The target is a fibronectin type-III domain-containing protein from a Latescibacteria bacterium, and the binder is a nanobody. Each chain is numbered sequentially from its first residue shown.

Target sequence: MTTKVLTLGVMLVLALGCSNDLELPTAYHQSYLAMPTEVEVSLSGGSVQVTWQIESIENVAAFVVSFIDATGSVETRSVEDPSARSLEVDTLNIESGSIIQVQVRAADGNDFLGPLSAVVRLSVD

Starting binder sequence: QVQLVESGGGLVQAGGSLRLSCAASGFTSSIFRMAWYRQAPGKEREWVAAIRLSNGKPKYADSVKGRFTISRDNAKNTVYLQMNSLKPEDTAVYYCYVELLEPYWGQGTQVTVSA

Co-folded model of the target and the binder:
């Protein structure tokens, strides 16, 4: 007899978080926010340039850009402008011969995060 | 090795106050945002408050604005939720939440507000 229906309710929410569907951990991203596309990354003059596109800015207040190094360490930067399509960063420690992975996502006015873009890799000569 | 540890929950009379803490450890990455969610019996988990760690800018669900205050101590990787003017409707398990590329949840701390 399961008098722990309330506990199961909590577990159901957590279980939903294990799916790539709308409602769960990667689905805890807000599906009402569009996923950025056409992400491009380049390095010029010691600065990393990131550009992206997005089909709709409905509910978007910001973009969050993630930089993932070879160890899996993540640095983030944000742009507080829903019309932004680029970000320039000169504060990353970029090692010659390394690979940096980059992803972009939208955020709403409460910093709820939308879906992550495809990964784009930057090889640093 | 990533851990979120909540503390400060308990039993309090309506109109009272509690302060929740969430200590984050084992993160080698920069954390963008830390948040509190809660889940009452028979209800869906709902967002309560969040704080952006880079600038300390807080955000609140409408149901708690003016009563709850979220704050941070970046030196300790800890966020706090000061809960004032508590109501029976605030009774829930309160969860700490961090999202990097993927979500991390704490184990939860029970808050019970008696009439």
């Amino acid at each position: 007899m399961t008098t722990k229906v309330l506990t199961l309710g909590v577990m159901l929410v957590l279980a939903l978080g294990c799916s790539n569907d709308l409602e769960l951990p990667t689905a805890y991203h807000q599906s009402y926010l569009a996923m950025p596309t056409e992400v491009e990354v380049s390095l010029s003059g010691g600065s990393v340039q990131v550009t992206w596109q997005i089909e709709s800015i409905e509910n978007v207040a910001a973009f969050v850009v993630s930089f993932i190094d070879a160890t899996g360490s993540v640095e983030t930067r944000s742009v507080e402008d829903p019309s932004a399509r680029s970000l320039e960063v000169d504060t990353l420690n970029i090692e010659s011969g390394s690979i940096i992975q980059v992803q972009v996502r939208a955020a709403d006015g409460n910093d709820f995060l939308g879906p992550l873009s495809a990964v784009v890799r930057l090889s640093v000569d | 090795q990533v851990q979120l540890v909540e503390s400060g929950g308990g039993l309090v009379q309506a109109g009272g106050s509690l302060r929740l803490s969430c200590a984050a450890s084992g993160f080698t990455s920069s954390i963008f945002r830390m948040a509190w969610y809660r889940q009452a019996p028979g209800k869906e988990r709902e967002w309560v408050a969040a704080i952006r760690l880079s600038n300390g800018k807080p955000k609140y669900a409408d149901s708690v604005k003016g009563r709850f205050t979220i704050s941070r101590d970046n030196a300790k990787n800890t966020v706090y939720l000061q809960m004032n003017s508590l109501k029976p409707e605030d009774t829930a398990v309160y969860y700490c939440y961090v999202e990097l590329l993927e979500p991390y949840w704490g184990q939860g701390t029970q808050v019970t507000v008696s009439a």

The structures and the effects of mutations described here are all computed from models of the interface; none has been measured in an experiment.

## Step 1: F32S/R33F

Both mutations fall in CDR1 of the binder. In the parent sequence, here the starting design, F32 packs against V64, D111 and L113 of the target. Its neighbor R33 hydrogen-bonds through its side chain to the backbone of N110 and D111, and also lies against D111 and F112.

The predicted effect is strongly negative, and the parent sequence is kept. The model no longer places the binder with confidence, so no new contacts can be read. A likely reason is that small, polar S32 cannot replace the hydrophobic surface of F32, while F33 has no side-chain hydrogen bond to offer. The two losses cannot be separated here.

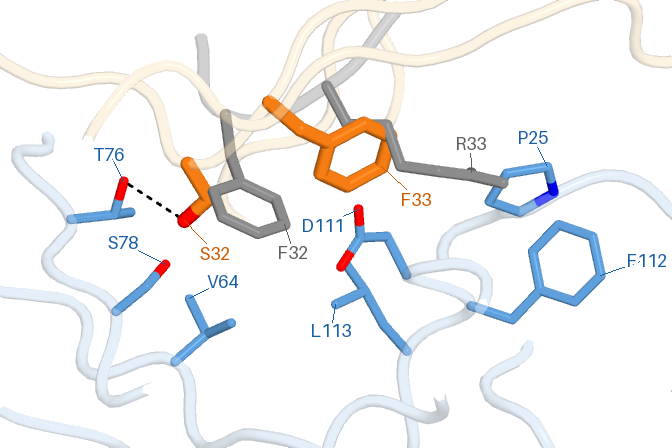
Close-up of F32S and R33F, with the old side chains in gray, the new ones in orange and target residues including V64, D111, F112 and L113 in blue. These views use one predicted model apiece and draw its polar contacts as dashes; the discussion ignores those that don't recur across predictions.

## Step 2: R33K/K59R

This step returns to R33, with the contacts just described, and adds K59 in CDR2, which packs on N110 of the target. Both mutations exchange one positively charged side chain for another.

Predicted affinity rises, and the double mutant becomes the new parent sequence. K33 keeps a side-chain hydrogen bond to the backbone of D111. R59 still packs on N110 and gains a hydrogen bond to the backbone of G109. The binder also shifts, and S30 loses its side-chain hydrogen bond to the backbone of T76. The new contact at R59 may contribute to the gain, but the pair was tested together, so neither mutation can claim it alone.

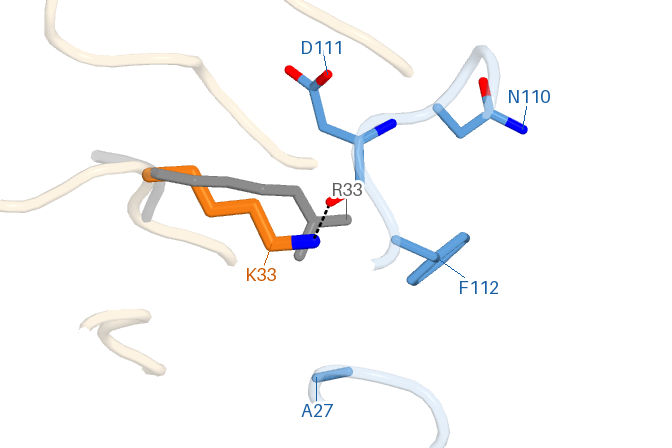
Close-up of R33K, shown with target residues A27, N110, D111 and F112.

## Step 3: K33I

K33 in CDR1 is now tested alone. In the parent sequence its side chain hydrogen-bonds to the backbone of D111 on the target. Isoleucine is hydrophobic and carries no charge.

The mutation is computed to be unfavorable, and K33 stays. I33 rests against D111 but makes no hydrogen bond there, and nearby F32 loses its packing on D111 and L113. The result is consistent with a need for a polar, positively charged side chain at this position, next to an acidic target residue.

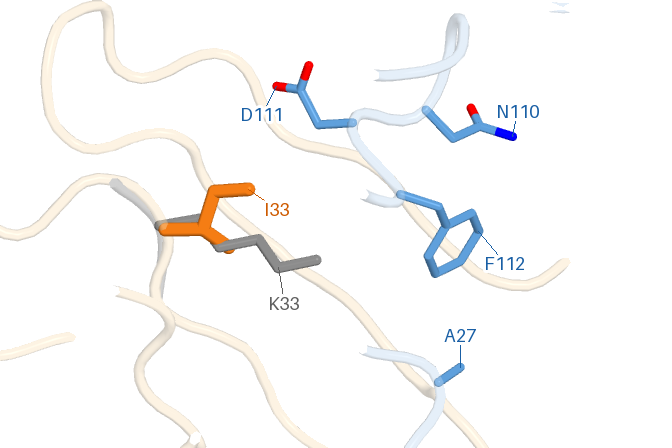
Close-up of K33I, shown with target residues A27, N110, D111 and F112.

## Step 4: E99L

E99 sits in CDR3 and packs on L113 of the target. The salt bridge it formed with the target's R105 in the starting design is absent from the current parent pose. Leucine is close in size to glutamate but has neither charge nor polarity.

There is a large predicted loss, and E99 is retained. L99 still packs on L113, and the backbone of L101 even gains a hydrogen bond to R105. Against that, the pose shifts and F32 loses its contact with L113. Placing a hydrophobic side chain against L113 is evidently not enough; the lost polarity at position 99 may matter.

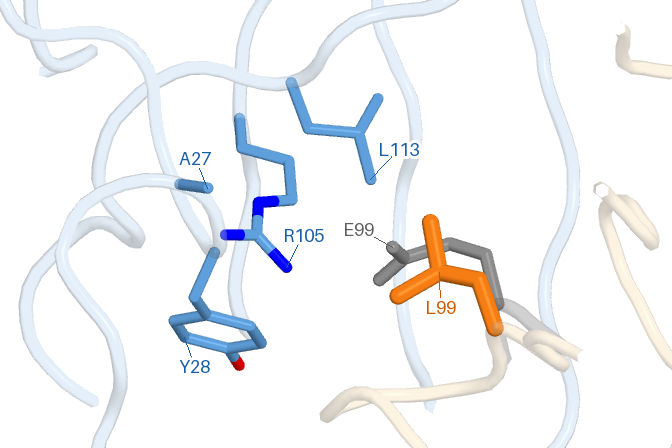
Close-up of E99L, shown with target residues A27, Y28, R105 and L113.

## Step 5: S30G/Y97K

S30 in CDR1 lies at the edge of contact with V74, E75 and T76 of the target. Y97 in CDR3 makes only slight contact with A27 and Y28. The mutations remove the side chain at position 30 and put a positive charge at position 97.

Predicted affinity falls, so the parent sequence carries on unchanged. G30 keeps only faint contact with E75 and T76, and K97 has no lasting contact with the target. The pose shifts, bringing K33 against D111, but this does not rescue the design. Loss of the tyrosine ring's light contact may play a part, though the pair leaves the cause unresolved.

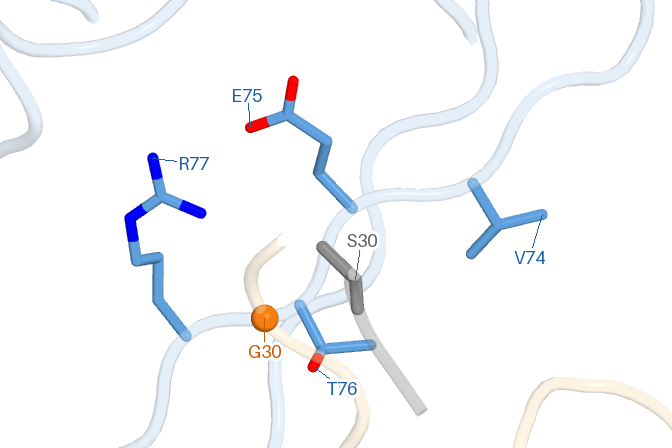
Close-up of S30G, shown with target residues V74, E75, T76 and R77.

## Step 6: R52S/P103F

R52 in CDR2 forms salt bridges with E80 and D111 of the target and a hydrogen bond to S78. P103 in CDR3 has no lasting contact with the target. One mutation removes a positive charge, and the other introduces a large aromatic ring.

The predicted effect is negative, and by a wide margin; neither mutation is carried forward. The binding pose becomes uncertain, so the fate of the individual contacts is unknown. Serine cannot form the two salt bridges, which is a reasonable explanation, but P103F may also contribute.

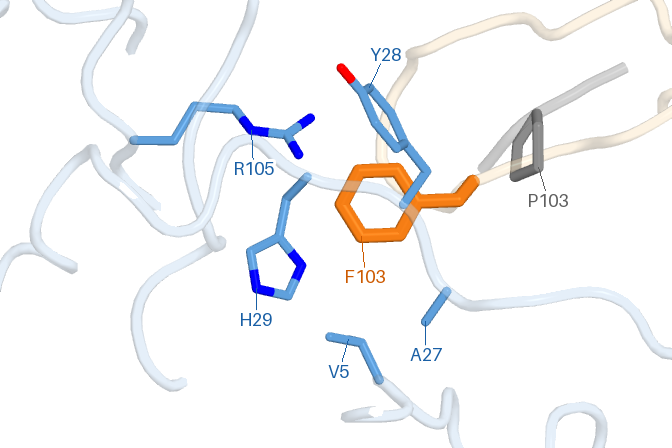
Close-up of P103F, shown with target residues V5, A27, Y28, H29 and R105.

## Step 7: L101K

L101 in CDR3 packs against I68, V74 and L116, a hydrophobic patch on the target. Lysine has a long side chain too, but it ends in a positive charge.

The mutation is computed to be unfavorable, and L101 remains. K101 still packs on I68 but no longer on V74 or L116. Because this is a single mutation, the loss can be assigned to position 101. The likely reason is that a charged group is poorly suited to a hydrophobic surface.

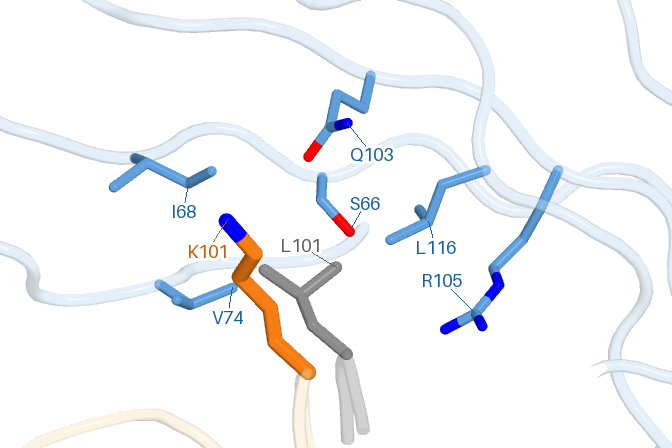
Close-up of L101K, shown with target residues S66, I68, V74, Q103, R105 and L116.

## Step 8: F32Q/Y97R

F32 again packs on V64, D111 and L113, while Y97 makes its light contact with A27 and Y28. The mutations put a polar, uncharged side chain at position 32 and a positive charge at position 97.

A large predicted loss follows, and the parent sequence is kept. The model gives no dependable placement for this variant. Glutamine has length but no aromatic ring and little hydrophobic surface, which may explain much of the damage at V64 and L113. The contribution of Y97R remains open.

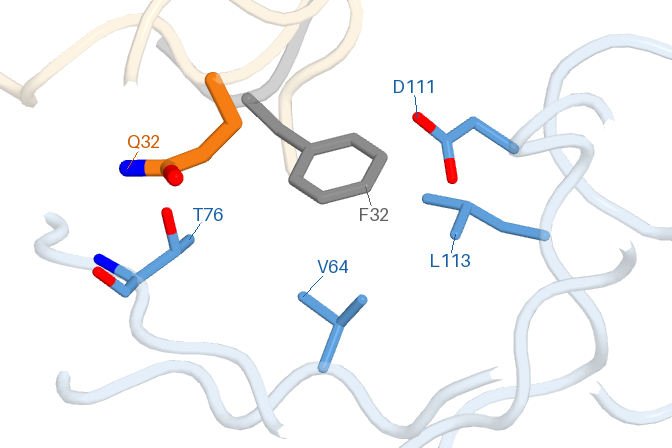
Close-up of F32Q laid onto the earlier design's pose, shown with target residues V64, T76, D111 and L113.

## Step 9: Y97F/E99D

Both positions are in CDR3. Y97 lightly touches A27 and Y28 of the target, and E99 packs on L113. Phenylalanine keeps the ring of tyrosine but drops its hydroxyl group; aspartate keeps the charge of glutamate on a shorter side chain.

Predicted affinity falls, and the parent sequence stands. Yet the contacts look richer: F97 packs on Y28, D99 forms a salt bridge with R105 while still packing on L113, and K33 packs on D111. The listed contacts therefore do not explain the loss. A gained salt bridge is no guarantee of a better prediction.

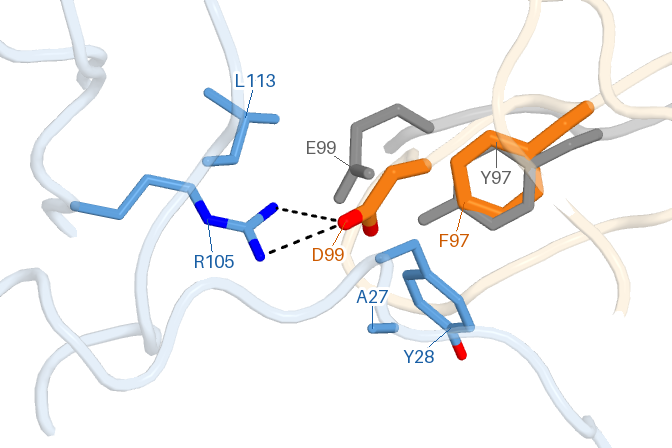
Close-up of Y97F and E99D, shown with target residues A27, Y28, R105 and L113.

## Step 10: R59E/L100F

R59 in CDR2 hydrogen-bonds through its side chain to the backbone of G109 and packs on N110. L100 in CDR3 packs on V74 of the target. One mutation reverses a charge, and the other replaces an aliphatic side chain with a bulkier aromatic one.

The predicted effect is severely negative, and both original residues stay. No reliable pose is recovered. Exchanging a positive for a negative charge in the neighborhood of the target's D111 is a plausible cause, but L100F could be equally responsible.

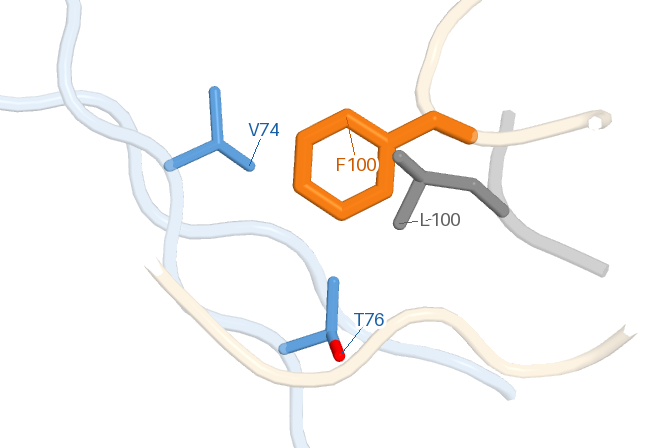
Close-up of L100F, shown with target residues V74 and T76.

## Step 11: S30T/F32L

S30 lies at the edge of contact with V74, E75 and T76, and F32 packs on V64, D111 and L113. Threonine adds a methyl group to serine's hydroxyl-bearing side chain. Leucine stays hydrophobic but lacks an aromatic ring.

This combination is computed to be highly unfavorable and is not adopted. The model loses confidence in how the binder sits. If F32L is the main cause, hydrophobicity alone does not satisfy position 32, and the ring itself matters. S30T prevents a firm conclusion.

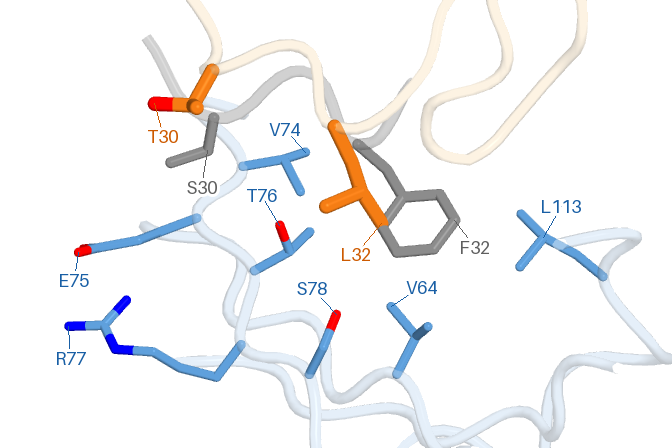
Close-up of S30T and F32L, shown with target residues including V64, V74, E75, T76 and L113.

## Step 12: E99Q

E99 packs on the target's L113 and is now changed alone. Glutamine has nearly the same size and remains polar, but carries no charge.

There is a predicted gain, and E99Q joins the parent sequence. Q99 keeps the packing on L113, while the backbone of L101 gains a hydrogen bond to R105. One inference fits the single mutations tested here: position 99 favors a side chain that is polar yet uncharged beside hydrophobic L113. Leucine meets only the second condition.

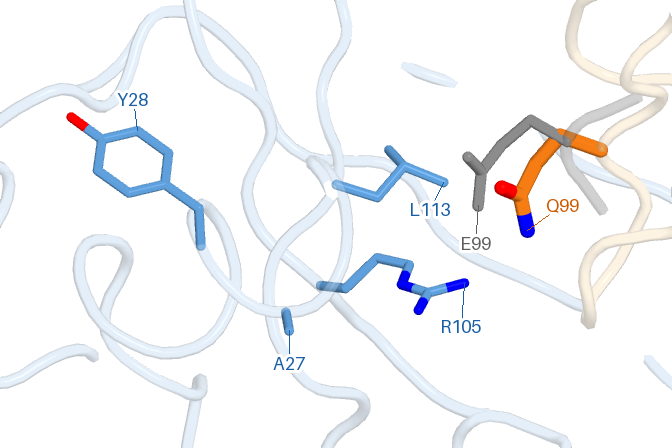
Close-up of E99Q, shown with target residues A27, Y28, R105 and L113.

## Step 13: F32N

F32 keeps its packing on V64, D111 and L113 in the new parent sequence. Asparagine is smaller, polar and uncharged, and this time no second mutation accompanies the change.

Predicted affinity falls sharply, and F32 is retained. The binder's placement is again uncertain. This single mutation shows that the large loss can come from position 32 alone. The likely reason is the disappearance of the aromatic, hydrophobic surface facing V64 and L113.

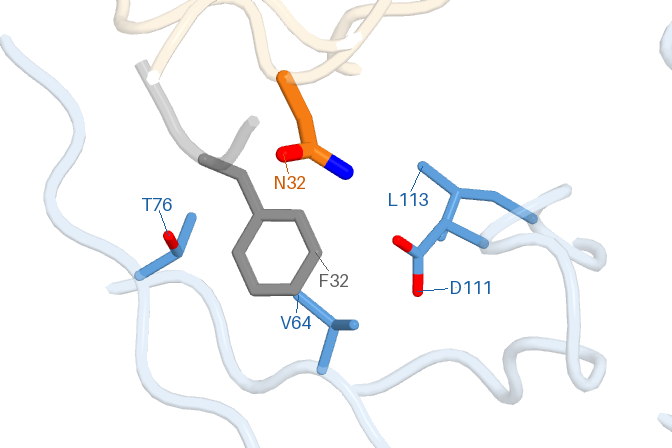
Close-up of F32N, shown with target residues V64, T76, D111 and L113.

## Step 14: S30A/R59Q

The backbone of S30 hydrogen-bonds with the backbone of V74 on the target. R59 hydrogen-bonds through its side chain to the backbone of G109 and packs on N110. Alanine removes the serine hydroxyl; glutamine stays polar but loses arginine's charge.

The outcome is a large predicted loss, and neither mutation is kept. No trustworthy pose remains to show which contacts survive. Loss of positive charge at position 59 is a possible reason, since polarity alone does not preserve the design, but S30A may share the blame.

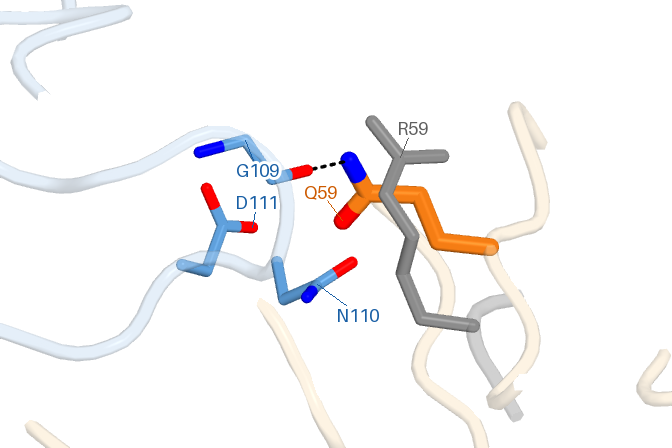
Close-up of R59Q, shown with target residues G109, N110 and D111.

## Step 15: R59D/L101D

R59 has the same contacts with G109 and N110. L101 packs on I68, V74 and L116, and its backbone hydrogen-bonds to R105. Both mutations introduce a negative charge.

The predicted effect is strongly negative, so the parent sequence is unchanged. The pose cannot be assigned with confidence. An acidic side chain is a poor match for the hydrophobic patch around L101, which offers one likely reason. R59D may add to the harm by reversing the charge there.

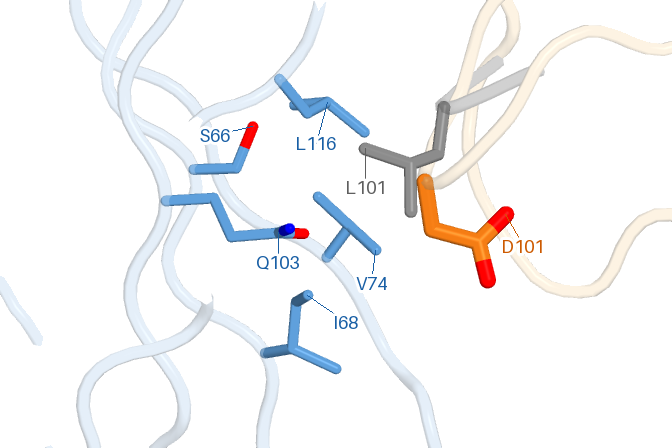
Close-up of L101D, shown with target residues S66, I68, V74, Q103 and L116.

## Step 16: Y97E/L100M

In the current parent pose, Y97 makes only slight contact with T26 of the target, and L100 has no lasting contact. Glutamate brings a negative charge to position 97, while methionine keeps position 100 hydrophobic and flexible.

The pair is computed to be favorable and becomes the new parent sequence. Neither E97 nor M100 makes a lasting contact with the target, so the interface does not explain the gain. Nor can it be divided between the two mutations.

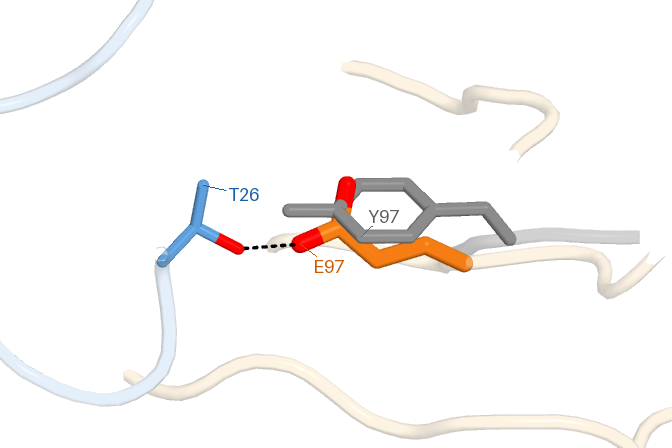
Close-up of Y97E, shown with target residue T26.

## Step 17: F32Y

F32 packs on V64, D111 and L113. Tyrosine preserves the aromatic ring and adds a hydroxyl group.

Predicted affinity is essentially unchanged, and the parent sequence keeps F32. Y32 retains all three packing contacts and adds a hydrogen bond to D111. The pose shifts: R45 reaches P25, R59 packs on D111 and P103 packs on Y28, but S30 loses its side-chain hydrogen bond to the backbone of T76. Retaining the ring probably explains why tyrosine is tolerated; the extra contacts bring no clear net benefit.

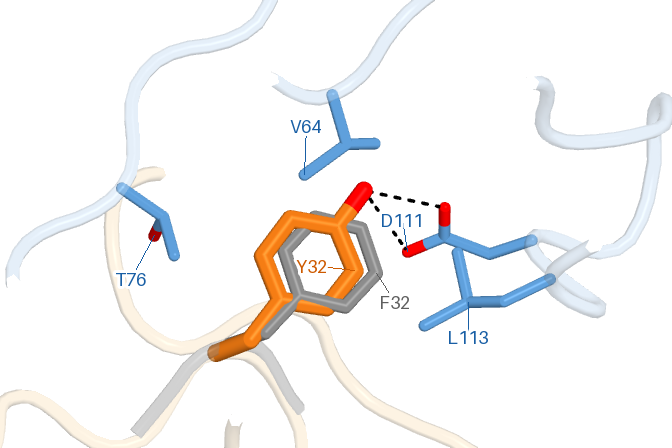
Close-up of F32Y, with the old binder laid onto the new pose and target residues V64, T76, D111 and L113 shown.

## Step 18: S29D/Q99E

S29 in CDR1 packs on V74 of the target and hydrogen-bonds through its side chain to the backbone of that residue. Q99 packs on L113. The mutations place a negative charge at each position, with Q99E restoring an earlier residue.

A large predicted loss results, and the parent sequence is retained. D29 has no lasting contact with the target, although E99 still packs on L113 and M100 now packs on V74. As the pose shifts, T28 loses its backbone hydrogen bond to S73, and S30 loses its hydrogen bonds to V74 and T76. The broken CDR1 contacts are a likely reason, though the two mutations cannot be fully separated.

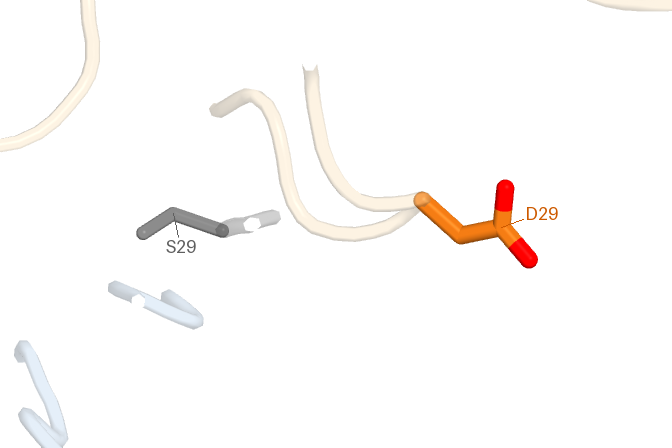
Close-up of S29D, with the old binder laid onto the new pose; no target residue is close enough to be drawn.

## The final design

The best design is the parent sequence established in Step 16. It carries R33K, K59R, Y97E, E99Q and L100M, and its predicted gain over the starting design is large.

Final binder sequence: QVQLVESGGGLVQAGGSLRLSCAASGFTSSIFKMAWYRQAPGKEREWVAAIRLSNGKPRYADSVKGRFTISRDNAKNTVYLQMNSLKPEDTAVYYCEVQMLEPYWGQGTQVTVSA

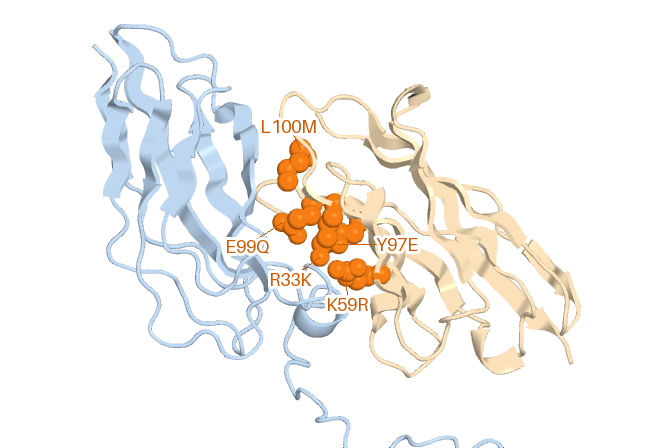
The whole final complex, with the target in pale blue, the binder in pale orange and the side chains that differ from the start as orange spheres.

## What this target favors in a binder

The predictions favor an aromatic side chain at position 32, packed against V64, D111 and L113. Phenylalanine and tyrosine perform about equally; asparagine alone is very harmful, and serine, glutamine and leucine fail in combinations. At position 101, leucine suits the hydrophobic patch formed by I68, V74 and L116. Lysine weakens the prediction there, and aspartate appears in a failed pair.

Around the target's acidic residues, positive charge is the better choice. K33 hydrogen-bonds to the backbone of D111, and replacing it with isoleucine is unfavorable. R52 reaches E80 and D111, although its removal was tested only alongside P103F. R59 contacts G109 and N110; glutamine, glutamate and aspartate all appear there in failed pairs, so its importance is likely but not isolated.

Position 99 favors glutamine, polar and uncharged, beside L113. Leucine is clearly poor, while the evidence against aspartate comes from a pair. In CDR1, S29 and S30 are best left alone: they hold V74 and T76 through hydrogen bonds, and every change tried there accompanied a loss, always with a second mutation present. At positions 97 and 100, glutamate and methionine are favored together for reasons the contacts do not reveal.

T28, W47 and W105 also touch the target in the final model but were never varied, so their importance remains untested. The main things to avoid are losing the ring at position 32, putting charge into the hydrophobic patch at position 101, and giving up positive charge near D111.